How does a protein grip a patch made largely of glycine, serine and threonine? Small side chains offer little to bury, so a partner must work with exposed backbone, hydroxyl groups and a few larger neighbours, all in competition with water. The patch here belongs to a Streptomyces aminotransferase class I/II-fold pyridoxal phosphate-dependent enzyme, and the binder is a nanobody of 114 residues. All structures and outcomes below come from a predictive model, with no experimental check.

Target: MAWEHLLQELLTADLTAELSKRRSALDERRQATLNALAVVPGVHVDADARGAFFVFADVSGTHGLRSGDRTISSAADFAELLLAQANVAVVPGSDFAAPDHVRISYTVSPDRLTEALERTGAFVAGLT

Starting binder: QVQLVESGGGLVQAEGSLRLSCLVSGDVPSDDDMGWYRQAPGKQREFVARILGDGTLRYADSVRGRFTISKDNSKKTLYLQMGSLQPEDTAVYYCRLFWDTSYWGQGTQVTVSS

Modelled complex:
């Protein structure tokens, strides 16, 4: 039936446009995350490091810095203190053979992502 | 070709002392940060001490007051003086250079008996 082919073409085109829109939104969030982390002292992301829905950041530059009475001695310490002090959740890379890294998801809403990145930067800037 | 070689590990009784050395070879800037890390059996590698290029010293809470990091640029050697050693200090100790990403030594075993 000709109308069945037309319906299939319309559904296919709509799905393609929706997938492209979602990909562009994720690309924008990824770039915003990379840009925000690039100015955080002690945190490094390789320019070529890419994940589909997250970024790996080397946080070993924070080793030896203090948050209150706690010294950061691991990516796990970084993740714990970031959550406790700034209410931002990241995943330490110790279970993925990346003990100096954390995994940062950028699939949350743009407003929540912006707030999390600002809190992360402020947390690191407050370390002594 | 940067290489880091640790030495000075061994078996020591609790409350004893050891000094670890890390010889740096290759063409590296002298202003890079260096540090010591350790890994106990079944545990993750953890930070011990760091000396920044400007001479600032940083320590993990578990070793502060007991360990002293220092560097002799003329010998291209990083040191870790470990005092008041306890069984929980038993680990392989690694030297690290924070140049572009990281350079690591192969480690030296420290065993503290009770």

Residues are numbered sequentially along each chain, not by an antibody scheme, and changes always refer to the binder. The site centres on the target's helical S60 to T62, loop residue H63 and strand G64 to R66. The binder's framework Y37 and F47 rest against H63, while R50 and R58 in CDR2 and R96 in CDR3 supply hydrogen bonds. Each mutant is compared with the template, the best design so far, which is initially the starting binder.

Against the target, Y59R+R96F+F98I makes for a much worse predicted binder. In the template, R96 hydrogen-bonds to target S60 and forms a salt bridge with target D100, while Y59 and F98 only graze the surface. Phenylalanine can make neither polar interaction, which may be why the mutant finds no reliable placement.

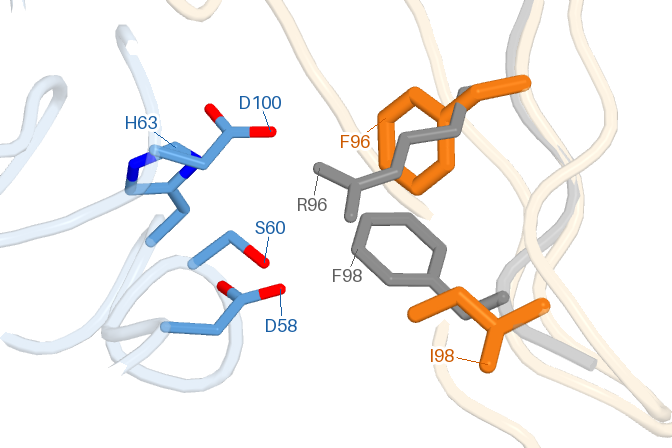
R96F+F98I overlaid on the template's pose near target D58, S60, H63 and D100, with old side chains gray, new ones orange and target residues blue. Throughout, dashed lines are the polar contacts of just the one model drawn; the description keeps to bonds found in a majority of the models.

R50M+R58Y makes the nanobody bind far worse in the model. R50 donates hydrogen bonds to the backbone of target G61 and H63, and R58 lies against G64 while bonding to the T128 backbone. Arginine suits exposed carbonyl oxygens, whereas methionine has no donor group and tyrosine has a different shape. No convincing complex emerges.

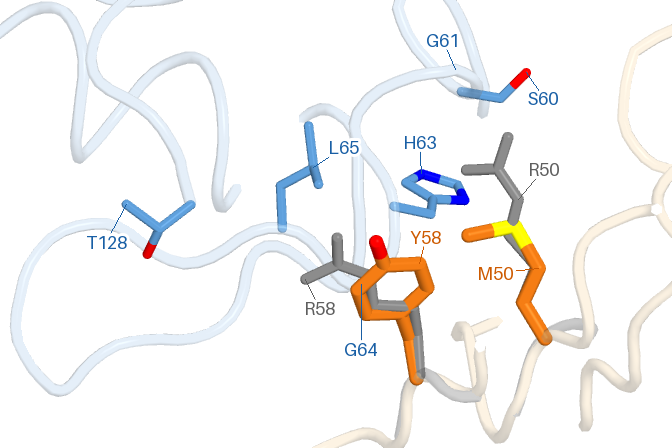
R58Y+R50M on the template's pose, beside target G61, H63, G64 and T128.

The mutant R58Q+R96Y is classed as reducing predicted affinity. The binder docks differently: Q58 hydrogen-bonds to target D95 and Y96 leans on target A89, replacing the arginines' contacts around G64 and S60. The new contacts apparently do not repay the loss.

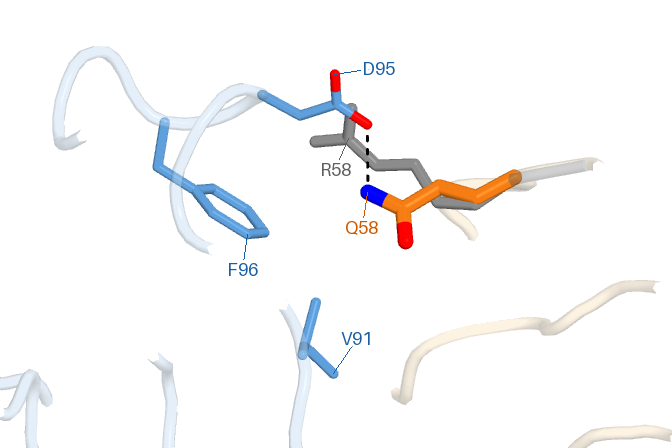
R58Q near target V91, D95 and F96, with the template laid onto the mutant's pose.

If we introduce Y59L+R96Y, we see looser modelled binding. L59 has no lasting partner, and Y96 again meets target A89 in an altered pose. Since R58 is intact this time, the shared R96Y is a plausible cause of the move, though it is never tested alone.

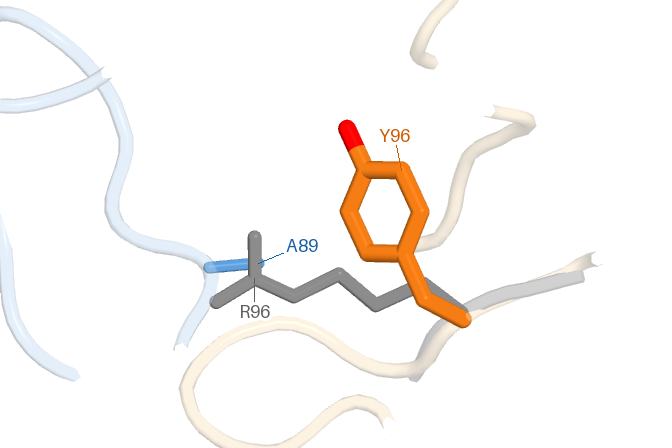
R96Y beside target A89, with the template laid onto the mutant's pose.

R58F+R96H gives a far poorer binder in the prediction, with no dependable pose. Phenylalanine cannot bond to the target's T128 backbone, and histidine, shorter than arginine and mostly neutral, is probably a weak stand-in opposite target S60 and D100.

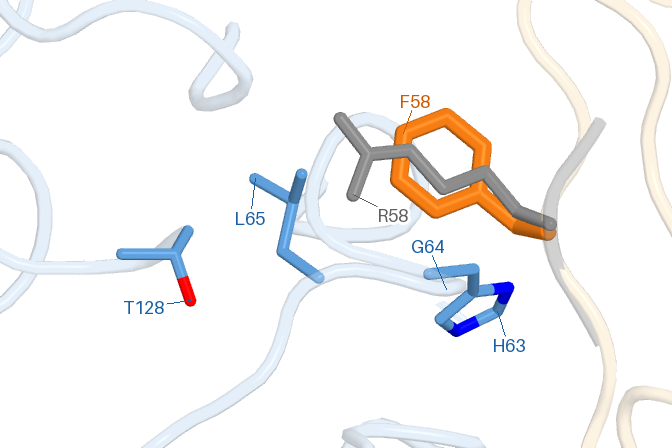
R58F on the template's pose, near target H63, G64, L65 and T128.

With R50E+R58K+Y59N, the nanobody is expected to bind much worse. Its position becomes uncertain, so the new contacts cannot be read. E50 would point a negative charge at the target carbonyls that R50 serves, a likely mismatch that the charge retained at K58 does not rescue.

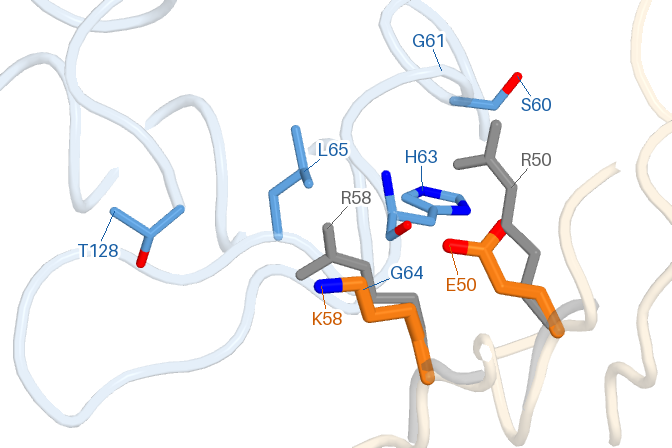
R50E+R58K on the template's pose, facing target G61, H63, G64 and T128.

R50L+R96V+F98M falls among the changes that sharply reduce computed affinity. Hydrocarbon side chains replace the arginines that bond to target S60, G61, H63 and D100, and no trustworthy pose remains. Covering those polar groups without hydrogen-bonding to them would presumably be costly.

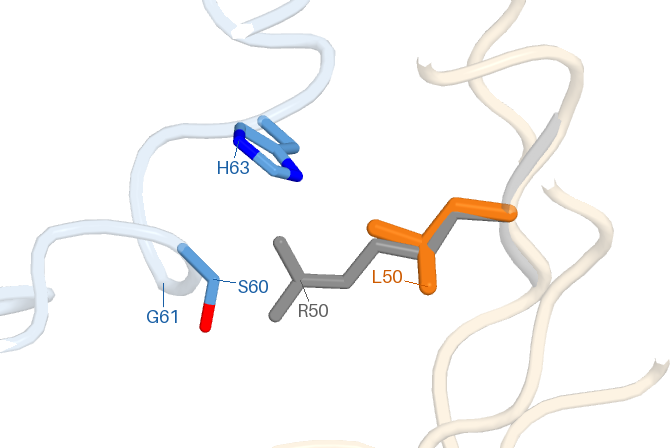
R50L on the template's pose, next to target S60, G61 and H63.

On introducing V28I+F98Y+D100Y, we see tighter predicted binding. F98 only skims target S60, but Y98 settles against G61, where the lack of a side chain lets a ring approach the backbone. The binder's I28 and Y100 make no persistent contact.

The pose shifts: Y37 gains a hydrogen bond to the target's S60 backbone, R58 gains one to the G64 backbone, and R50 rests on L65. In exchange, F47 loses its backbone bond to target S73, and D61 loses its salt bridge to R66 and its bond to the T71 backbone. F98Y is the most direct candidate for the gain, but it is not isolated. All three changes enter the template.

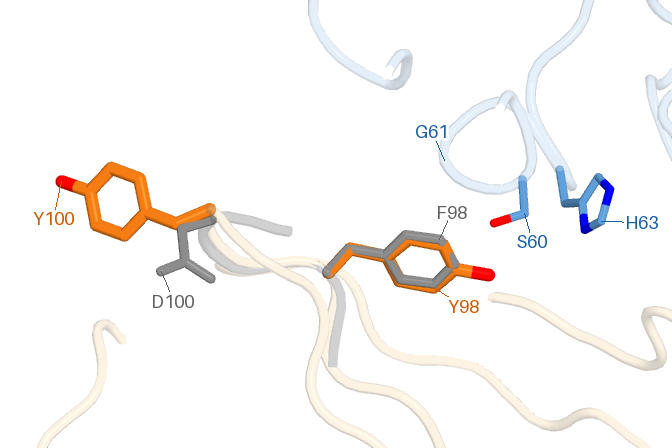
F98Y+D100Y near target S60, G61 and H63, with the previous template laid onto the mutant's pose.

Against this target, R50A+Y98M makes for a far weaker modelled binder. Alanine can neither bond to the backbone of target G61 and H63 nor cover G64 and L65 as R50 does, and methionine removes the ring from G61. The model cannot place the mutant with confidence.

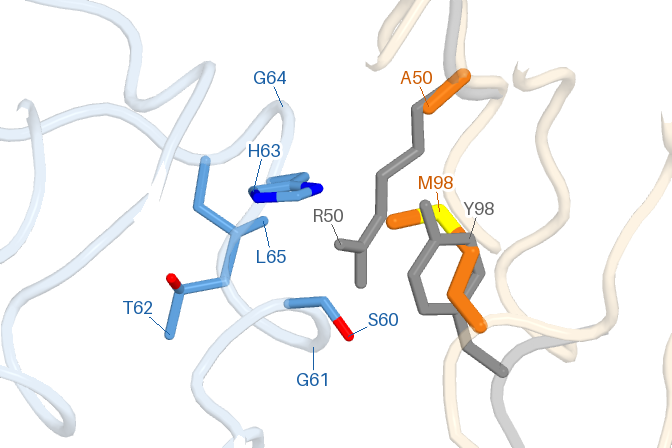
R50A+Y98M on the template's pose, along target S60 to L65.

S30D+D31N+D32A makes the nanobody bind far worse, by prediction. None of these CDR1 residues holds a contact with the target in the template, yet the pose becomes unreliable. The contacts do not explain this, although an effect on loop shape is possible.

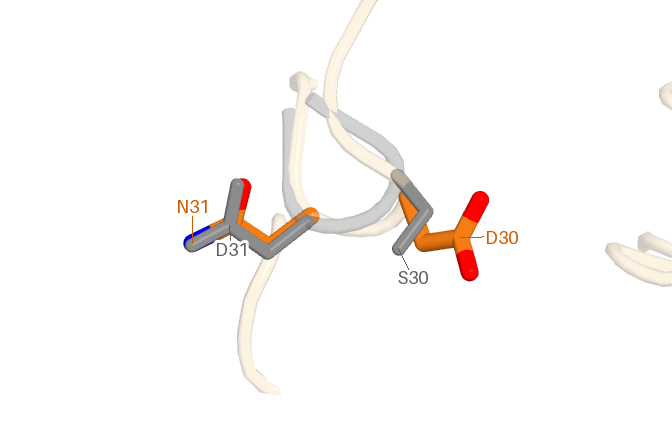
S30D+D31N on the template's pose, with no target residue near enough to draw.

The mutant R50V+R58E+R96Q ranks as strongly affinity-reducing in the model, with no settled pose. In this template R58 bonds to the backbone of target G64 and T128, and R96 engages S60 without its earlier salt bridge. R58 also lies near the like charge of target R66, so glutamate might seem attractive, but any benefit is hidden when all three arginines go together.

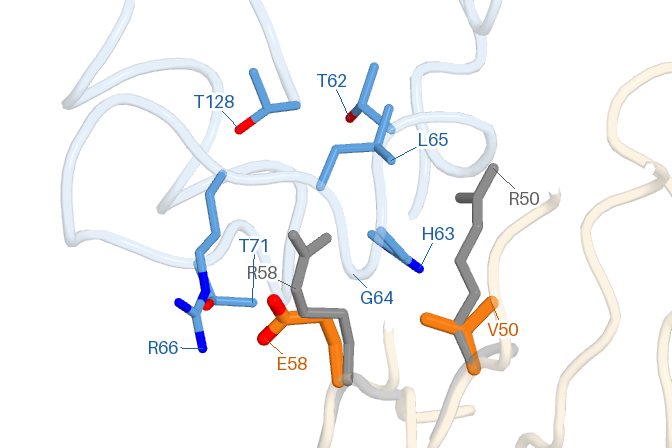
R58E+R50V on the template's pose, near target H63, G64, R66 and T128.

With R58S+R96S+Y98M in place, we expect looser binding. The binder adopts another pose, in which S58 hydrogen-bonds to target D95, M98 sits against A89 and V91, and S96 has no regular partner. Serine is probably too short to keep the arginines' hold on target S60, G64 and T128.

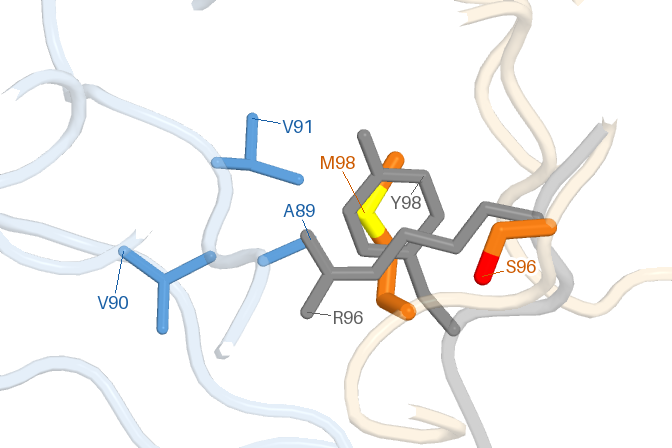
Y98M+R96S near target A89, V90 and V91, with the template laid onto the mutant's pose.

R50Q+L52I+Y98K yields a much worse computed binder, and its docking is uncertain. Glutamine can donate hydrogen bonds but lacks the reach and charge of R50. The other changes alter the leucine touching target L65 and remove the ring on G61, so the cause cannot be narrowed down.

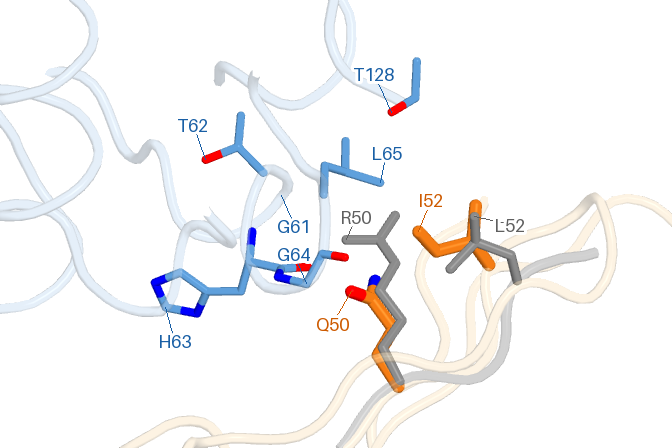
R50Q+L52I on the template's pose, beside target G61, H63, L65 and T128.

L57A+W99S makes the nanobody bind better in the prediction. Neither position, in CDR2 and CDR3 respectively, keeps contact with the target before or after, so the contacts offer no explanation. Trimming bulky hydrophobic side chains might help the neighbouring R58 and Y98 settle, but that is conjecture. The template takes both changes.

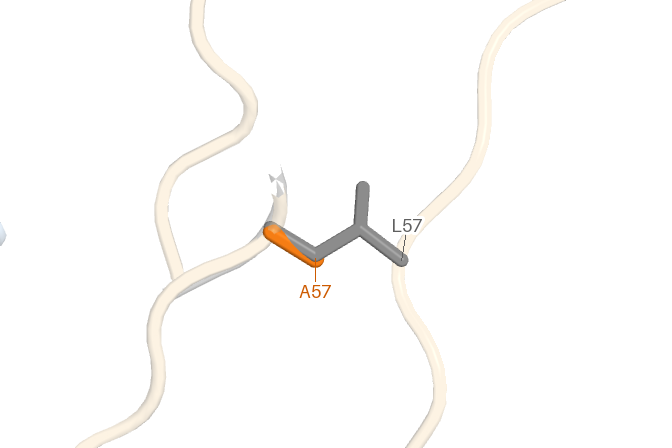
L57A, with no target residue close enough to be shown.

R50K+L52V is classed as greatly reducing predicted affinity. K50 keeps the hydrogen bonds to the backbone of target G61 and H63 but no longer lies against G64 and L65, and V52 loses the light touch of L52 on L65 and T128. R58 gives up its bond to the G64 backbone, while D61 regains its salt bridge to target R66. A donor at position 50 is thus not enough in this pairing; arginine's flat guanidinium, leucine's length or both may matter.

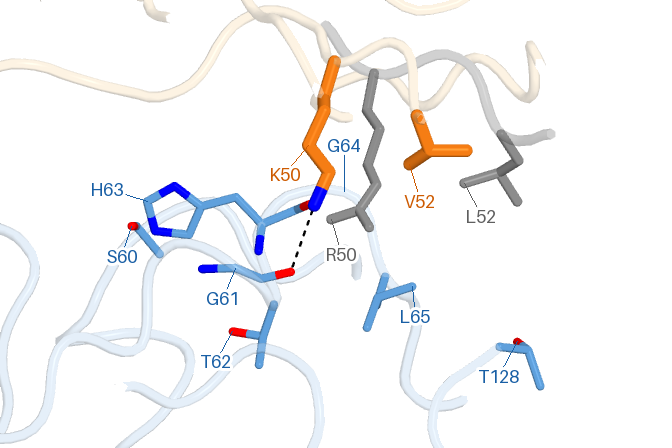
R50K+L52V near target G61, H63, G64, L65 and T128.

If we introduce R50Y+R58S, the model gives far looser binding and no credible pose. Both CDR2 arginines are gone, and the hydroxyls of a rigid tyrosine and a short serine seem unable to reproduce their bonds to the backbone of target G61, H63, G64 and T128.

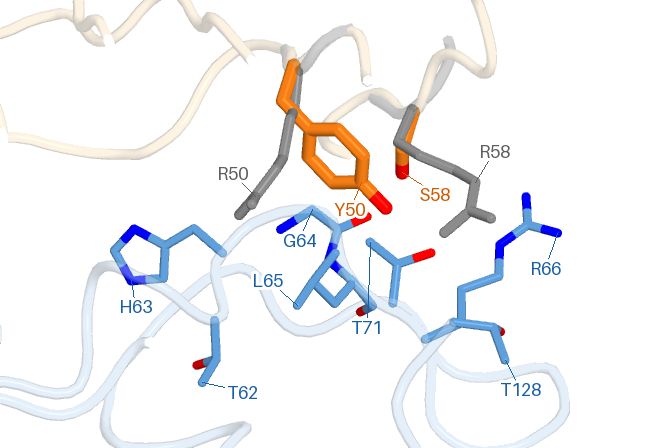
R50Y+R58S on the template's pose, near target H63, G64, R66 and T128.

Against the target, D31T+Y100D makes for a better predicted binder. Position 31 stays out of contact, and the binder's position 100 returns to aspartate, giving up a faint touch on target H44. L52 now rests on target L65, while R50 stops lying against G64 and L65. These small rearrangements do not clearly explain the gain, but they suggest that neither Y100 nor that packing by R50 is essential. Both changes pass into the template.

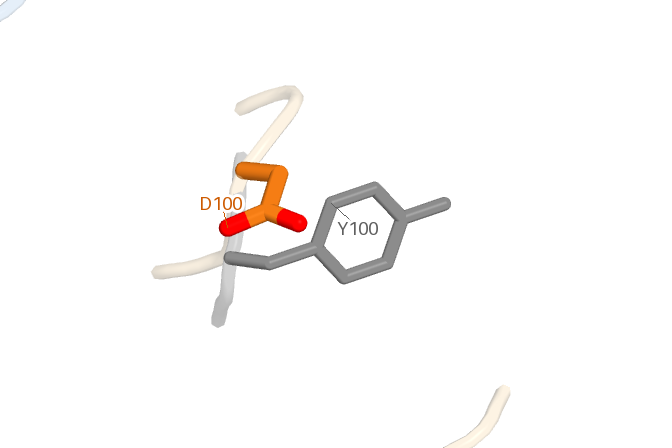
Y100D, with no target residue within drawing distance.

L52V+R58H+Y59L makes the nanobody bind much worse in the model. V52 loses target L65, and H58 keeps its hold on G64 but not on T128 or R66. L59 brushes target T71 just as tyrosine does. Further away, R96 and Y98 lose their packing against target S60 and G61, which suggests that shorter CDR2 side chains loosen the wider interface.

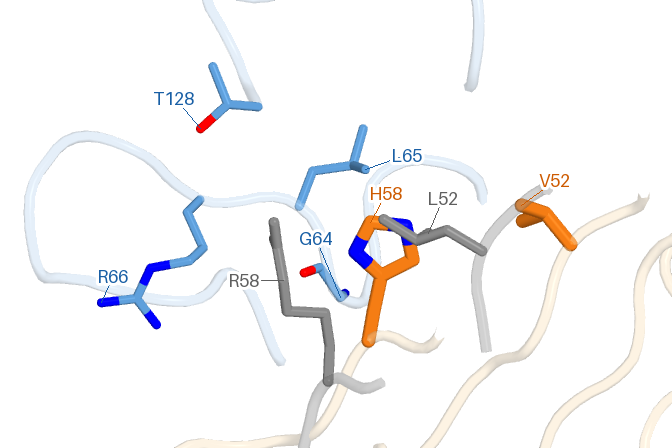
R58H+L52V near target G64, L65, R66 and T128.

The best design overall is the template left by D31T+Y100D, which differs from the start by V28I+D31T+L57A+F98Y+W99S. It is predicted to bind far better than the starting nanobody, with a confidently modelled interface.

Final binder: QVQLVESGGGLVQAEGSLRLSCLVSGDIPSTDDMGWYRQAPGKQREFVARILGDGTARYADSVRGRFTISKDNSKKTLYLQMGSLQPEDTAVYYCRLYSDTSYWGQGTQVTVSS

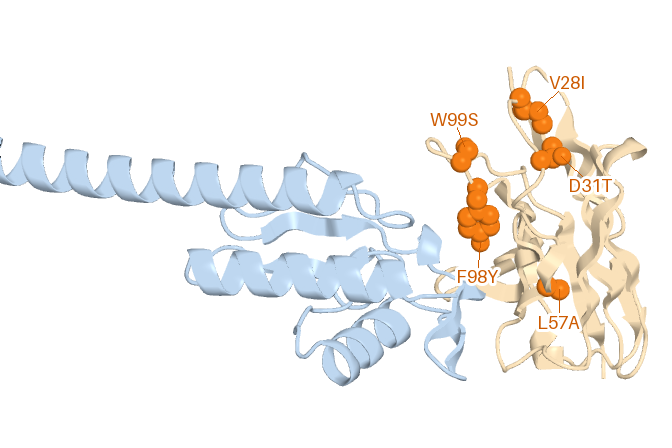
The whole final complex, with the target pale blue, the binder pale orange and side chains that differ from the start as orange spheres.

For this target, the predictions favor long, positively charged hydrogen-bond donors facing the exposed backbone and serine hydroxyl. The binder's R50 serves target G61 and H63, R58 serves G64 and T128, and R96 serves S60. Every mutant that replaces any of these arginines fares worse, although each also carries other changes. Around them, the models favor close packing: Y98 on target G61, a full-length leucine at 52 on L65, Y37 and F47 around H63, and Q44 against S94 and P99. Those framework residues are never varied, so their case rests on contacts alone.

The predictions argue against hydrophobic, acidic or shorter replacements for the arginines, against shortening L52 to valine, and against trading the Y98 ring for a flexible chain. The salt bridges of the starting pose appear dispensable, and like charge near target R66 appears tolerable. Positions away from the interface need care, since L57A+W99S helps while S30D+D31N+D32A does great harm in the models, neither through any visible contact.